Mutating a nanobody against primosomal replication protein N

The target is primosomal replication protein N: MNRLELVACIAERDALRYTPAGIPIVAVKLQHESEQSEAGMQRQVFLDISAIAAGTIAGRLNGAELGKPYRFSGFLARKNRNSKSLVLHIVDFD

The starting nanobody, numbered sequentially along the chain: QVQLVESGGGLVQVGGSLRLSCVVSGSVSSDDDFGWYRQAPGKRREMVADIDDVGDETYAGSVKGRFTISRDNAKKTSYLQMNNVKPEDTGVYYCRLRSDDTYWGQGTQVTVSS

All structures and binding effects below are computed predictions, and none come from measurements.

1. T58S/Y59H. In CDR2, binder T58 rests against target R17 and Y18, while Y59 makes a backbone-to-backbone hydrogen bond with Y18. This mutant is predicted to bind more weakly than the starting design, which remains the running best. H59 keeps the backbone bond and packs against Y18, but S58 and framework K64 both lose Y18. Thinner packing along this target strand may be the cost.

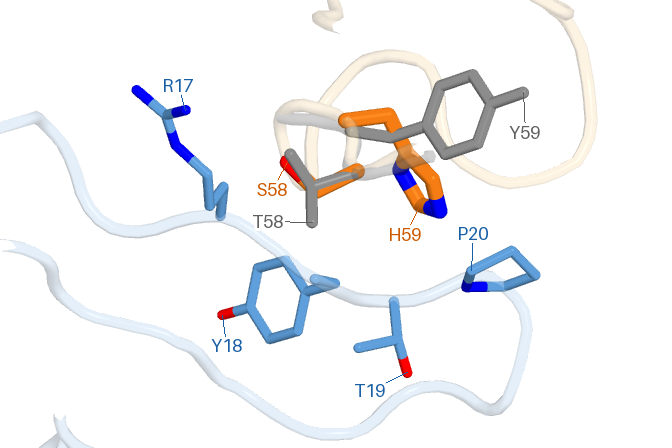
T58S/Y59H beside target R17, Y18, T19 and P20, with old side chains gray, new ones orange and target residues blue. The close-ups each come from a single predicted structure, whose polar contacts are dashed; some don't hold up in repeat predictions, and the text doesn't count them.

2. D33L. Binder D33, in CDR1, forms a salt bridge with target K79. Predicted binding is on par with the running best, and the mutation is not kept. L33 makes no lasting contact, so this bridge looks dispensable, perhaps because binder D31 also pairs with K79.

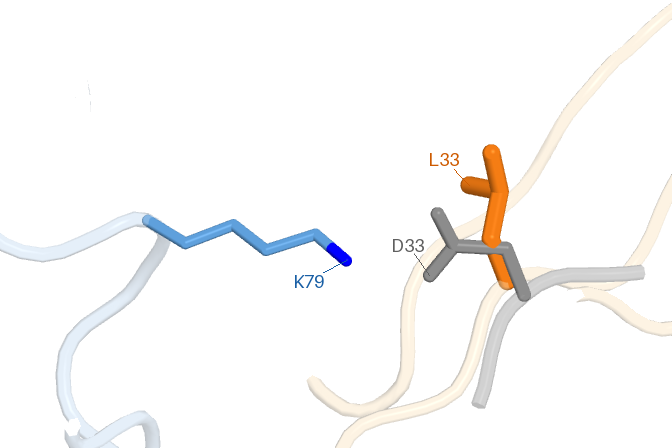
D33L near target K79.

3. V54E. Binder V54, in CDR2, lies against the target loop at N80, R81 and N82. The modelled complex is likely looser than with the running best. E54 still touches N80 and hydrogen-bonds to the R81 backbone, but the binder's D31–K79 salt bridge and D52–N80 hydrogen bond disappear. The longer, charged side chain seems to disturb its neighbors' hold on the loop.

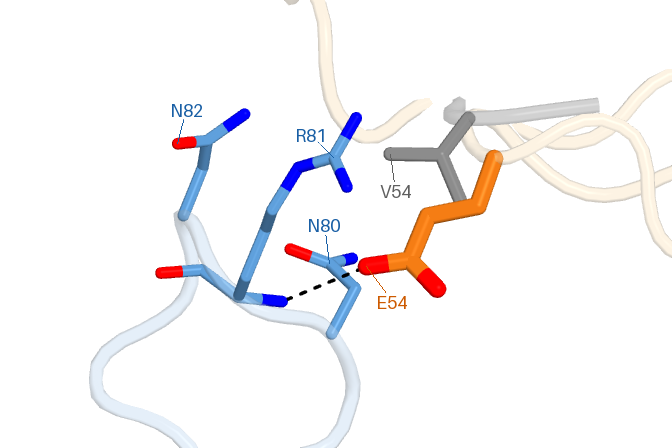
V54E against target N80, R81 and N82.

4. D31N/D53Q/E57Q/Y59E. Binder D31 pairs with target K79 and hydrogen-bonds to S83 and S85. D53 bonds to N80, E57 grazes Y18, T19 and P20, and Y59 holds the Y18 backbone. The mutant is predicted to be a badly compromised binder, with no reliable pose. Neutralizing D31 is a plausible cause, but the four mutations cannot be separated.

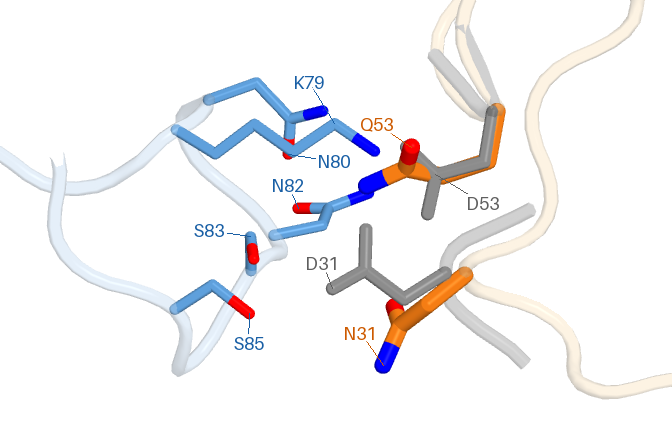
D31N and D53Q overlaid on the earlier pose, near target K79, N80, N82, S83 and S85.

5. S29D/D32N/D50P/T58H. Binder S29 and D32, in CDR1, have no steady contacts. In CDR2, D50 grazes target R17, and T58 packs against R17 and Y18. Predicted binding is tighter, and this becomes the running best. H58 hydrogen-bonds to R17 and spreads over R17, Y18, T19 and I25, while P50 packs against R17. N32 only brushes K79, and D29 stays out of contact. Fuller coverage of the strand probably helps, though no single mutation can take the credit.

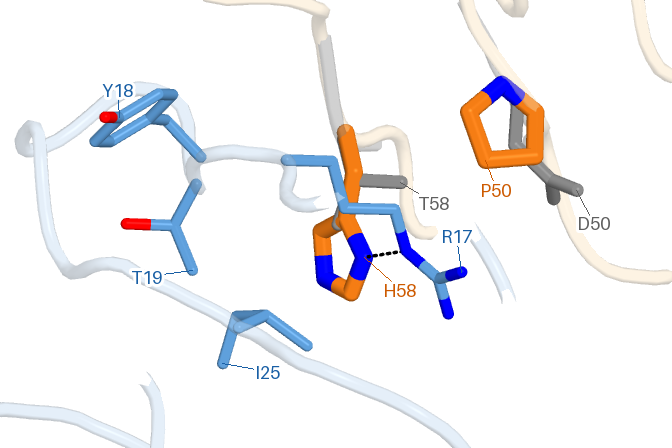
T58H and D50P with target R17, Y18, T19 and I25.

6. E57P/R98K. Binder E57 now rests on target P20, and R98, in CDR3, skims D14. The complex is predicted to be tighter than with the running best, so both mutations carry forward. P57 also rests on P20, and K98 has no steady partner. The contacts don't explain the gain, although proline could stiffen CDR2 in a useful shape.

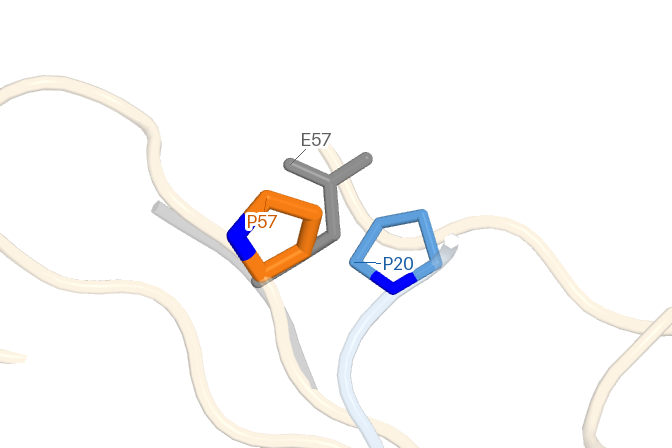
E57P beside target P20.

7. N32S/P57E. Binder N32 brushes target K79, and P57 sits on P20. This mutant is predicted to bind more weakly and is dropped. E57 keeps the P20 contact, but S32 loses K79, and neighboring D31 loses its links to K79, S83 and S85. That lost anchoring likely matters, whichever mutation causes it.

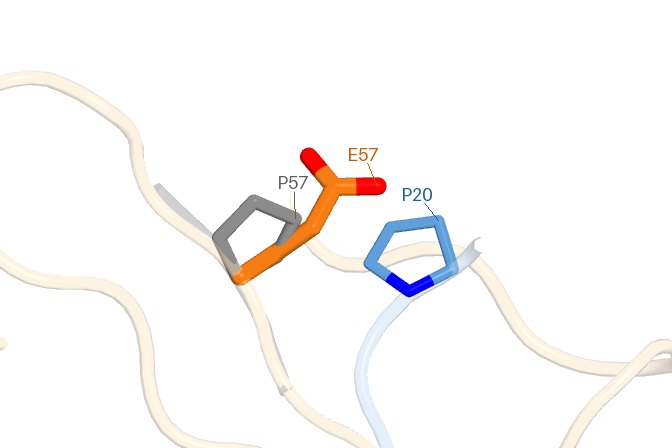
P57E beside target P20.

8. D31F. Binder D31 ties together target K79, S83 and S85. Predicted binding is far looser than for the running best, and no dependable pose emerges. Phenylalanine can neither pair with the lysine nor hydrogen-bond to the serines, which suggests that this polar loop needs the small, charged aspartate.

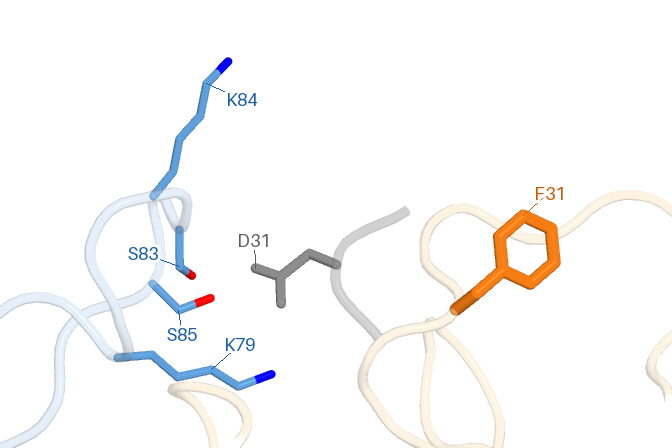
D31F overlaid on the earlier pose, near target K79, S83, K84 and S85.

9. N32S/P50D/H58S/K98E. Binder N32 brushes target K79, P50 packs against R17, H58 spans R17, Y18, T19 and I25, and K98 is free. The modelled complex is much looser than with the running best, and the pose shifts. S58 bonds to and touches only R17, D50 just grazes it, and S32 skims N80. E98 gains a salt bridge with K79, while D31 gives up K79, S83 and S85 for N80 and R81. The new bridge apparently cannot repay the losses on both strand and loop.

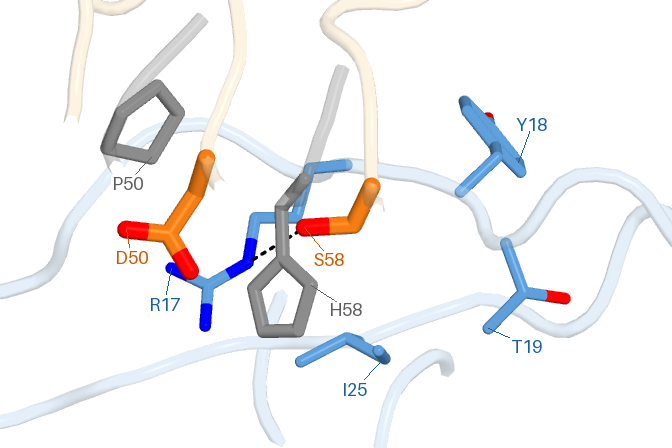
H58S and P50D with target R17, Y18, T19 and I25.

10. D53Q. Binder D53 hydrogen-bonds to target N80. The mutant is predicted to be an improved binder and becomes the running best. Q53 only lightly touches N80, N82 and S83, while D31 gains packing against S83 and loses its S85 bond. These contacts don't readily explain the gain. Removing one charge from an acidic cluster may help, and D53Q now looks an unlikely sole culprit in mutant 4.

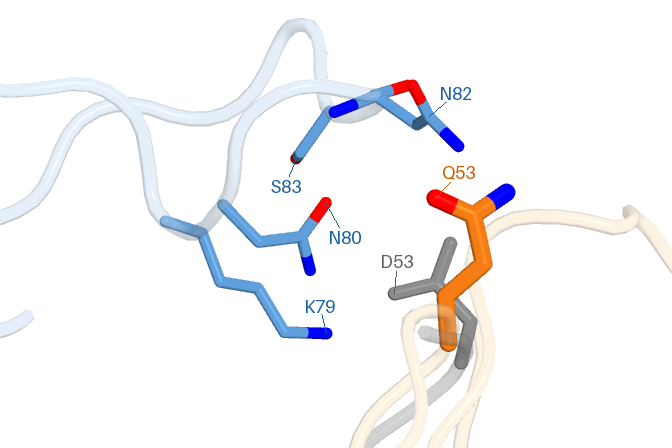
D53Q near target K79, N80, N82 and S83.

11. D52K. Binder D52, in CDR2, hydrogen-bonds to target N80. Predicted binding is much weaker than for the running best, with no trustworthy pose. Lysine is longer and puts positive charge near target K79, so both fit and electrostatics may suffer.

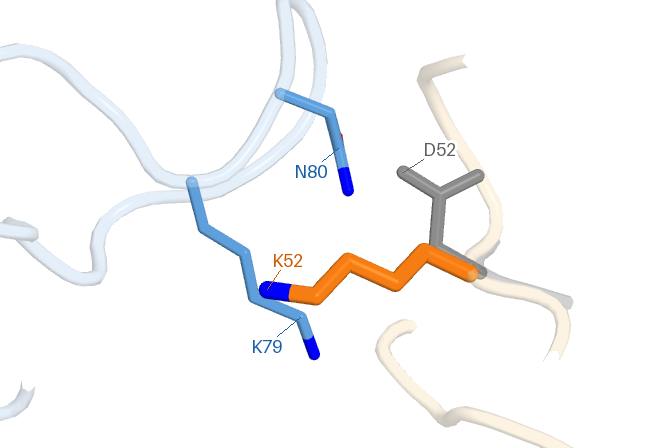
D52K overlaid on the earlier pose, near target K79 and N80.

12. D31T/V54N/H58T/Y59L. Binder D31 holds target K79 and S83, V54 lies along N80 to N82, H58 covers R17, Y18, T19 and I25, and Y59 bonds to the Y18 backbone. The complex is predicted to be far looser, and its geometry is uncertain. Both contact patches change at once, so the blame cannot be assigned, though losing D31 fits the earlier pattern.

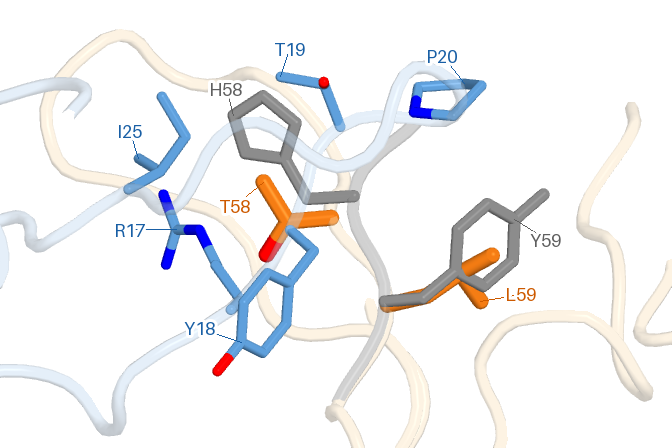
H58T and Y59L overlaid on the earlier pose, near target R17, Y18, T19, P20 and I25.

13. D52W. This again replaces the binder aspartate that bonds to target N80. The mutant is predicted to be severely compromised, and no convincing pose is found. Tryptophan removes the carboxylate, and its bulk may be an added problem.

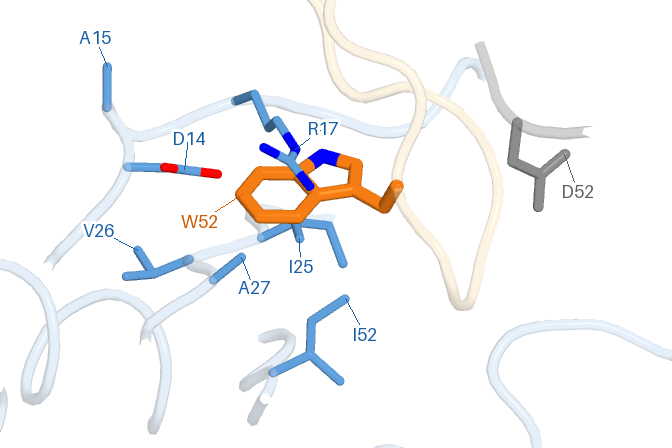
D52W overlaid on the earlier pose, with target D14, A15, R17, I25, V26, A27 and I52.

14. D52T. Here the binder's partner for target N80 becomes a small, neutral, polar residue. Predicted binding is far looser, again without a reliable pose. Bulk or charge reversal therefore cannot explain all the results at position 52. The common factor appears to be loss of the carboxylate and its bond to N80.

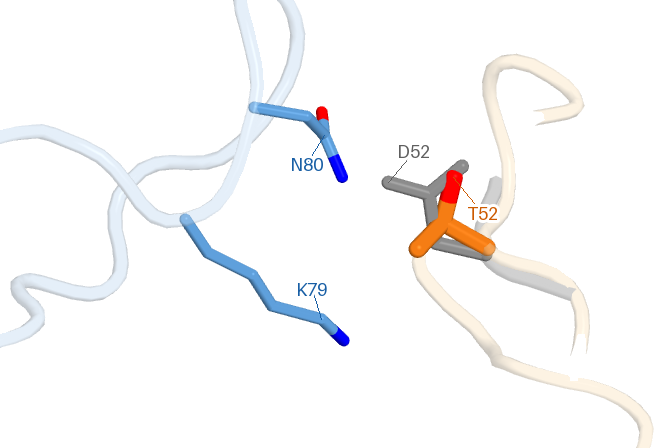
D52T overlaid on the earlier pose, near target K79 and N80.

15. D52F/V54K/P57Y/Y59F. Binder D52 and V54 engage the target's N80 loop, P57 sits on P20, and Y59 holds the Y18 backbone. The modelled complex is much looser than with the running best and has no well-defined pose. Losing D52 could account for this alone, so little is learned about the other three mutations.

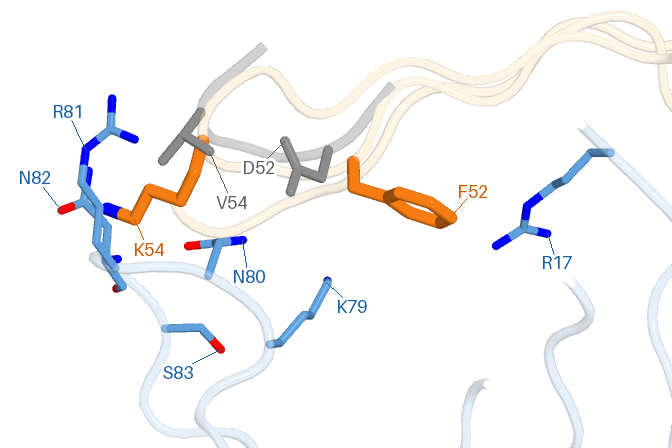
D52F and V54K overlaid on the earlier pose, near target R17 and K79 through S83.

16. D31V/D52E/Q53E/Y59K. Binder D31 grips target K79 and S83, D52 bonds to N80, Q53 skims that loop, and Y59 pairs with the Y18 backbone. The mutant is predicted to be a far poorer binder, with no credible pose. Two sensitive aspartates go together, so this does not show whether glutamate alone could serve at 52.

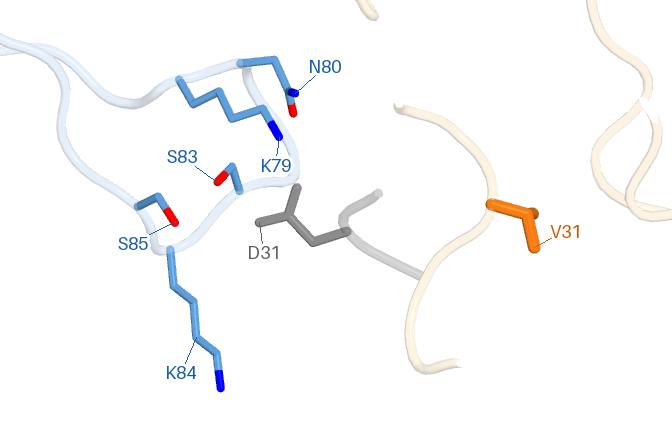
D31V overlaid on the earlier pose, near target K79, N80, S83, K84 and S85.

17. H58V. Binder H58 hydrogen-bonds to target R17 and packs against R17, Y18, T19 and I25. Predicted binding is far weaker than for the running best. V58 touches the same four residues, and Q53 gains packing against N82, but the R17 hydrogen bond is gone. Histidine's polar atoms, its flat ring or both seem to matter.

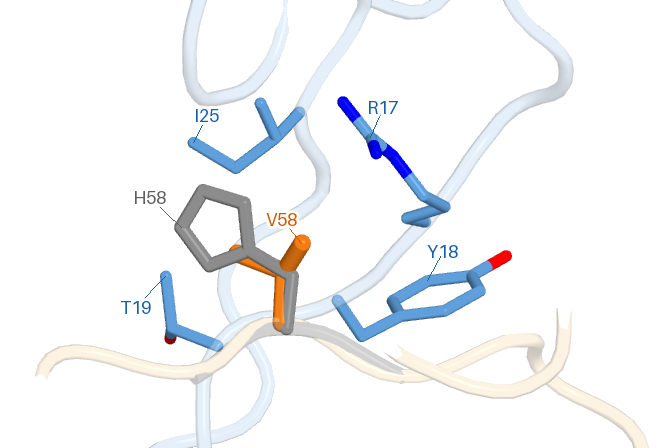
H58V against target R17, Y18, T19 and I25.

18. S30P/Q53D/P57E/H58T. Binder S30 has no steady contact, Q53 skims target N80, N82 and S83, P57 sits on P20, and H58 bonds to R17 while covering the strand. The complex is predicted to be much looser than with the running best. Yet D53 regains its N80 bond, E57 keeps P20, and T58 retains all of histidine's partners, including the R17 bond. P30 touches nothing steadily, and framework K64 loses target G22. The contacts explain little, but three mutations reverse changes from earlier improved mutants, and an R17 bond does not appear sufficient.

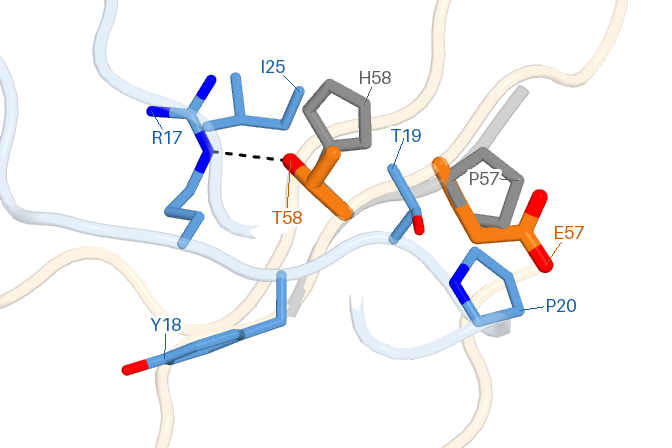
H58T and P57E with target R17, Y18, T19, P20 and I25.

The best design overall is mutant 10, which carries S29D/D32N/D50P/D53Q/E57P/T58H/R98K. It has a confidently modelled interface and is predicted to bind far better than the start.

Its sequence: QVQLVESGGGLVQVGGSLRLSCVVSGSVDSDNDFGWYRQAPGKRREMVAPIDQVGDPHYAGSVKGRFTISRDNAKKTSYLQMNNVKPEDTGVYYCRLKSDDTYWGQGTQVTVSS

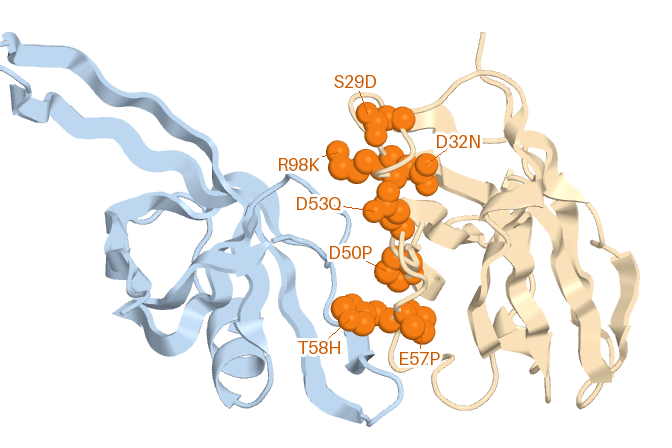
The final complex, with the target pale blue, the binder pale orange and side chains that differ from the start as orange spheres.

The predictions favor a binder that holds two parts of this target. On the K79 to S85 loop, they favor aspartate at binder 31 for K79 and S83, aspartate at 52 for N80, and a compact valine at 54. Glutamine does better than aspartate at 53, while the D33 salt bridge appears optional.

Along target R17 to P20 and nearby I25, they favor histidine at binder 58, which combines broad packing with a hydrogen bond. Y59 supplies backbone pairing, and framework M47 and K64 add packing. Prolines at 50 and 57 belong to improved mutants, though neither is tested alone.

The predictions argue against replacing D31 or D52, putting glutamate at 54, or shrinking H58. A new salt bridge or hydrogen bond is also a poor trade when it comes with the loss of D31's hold on the loop.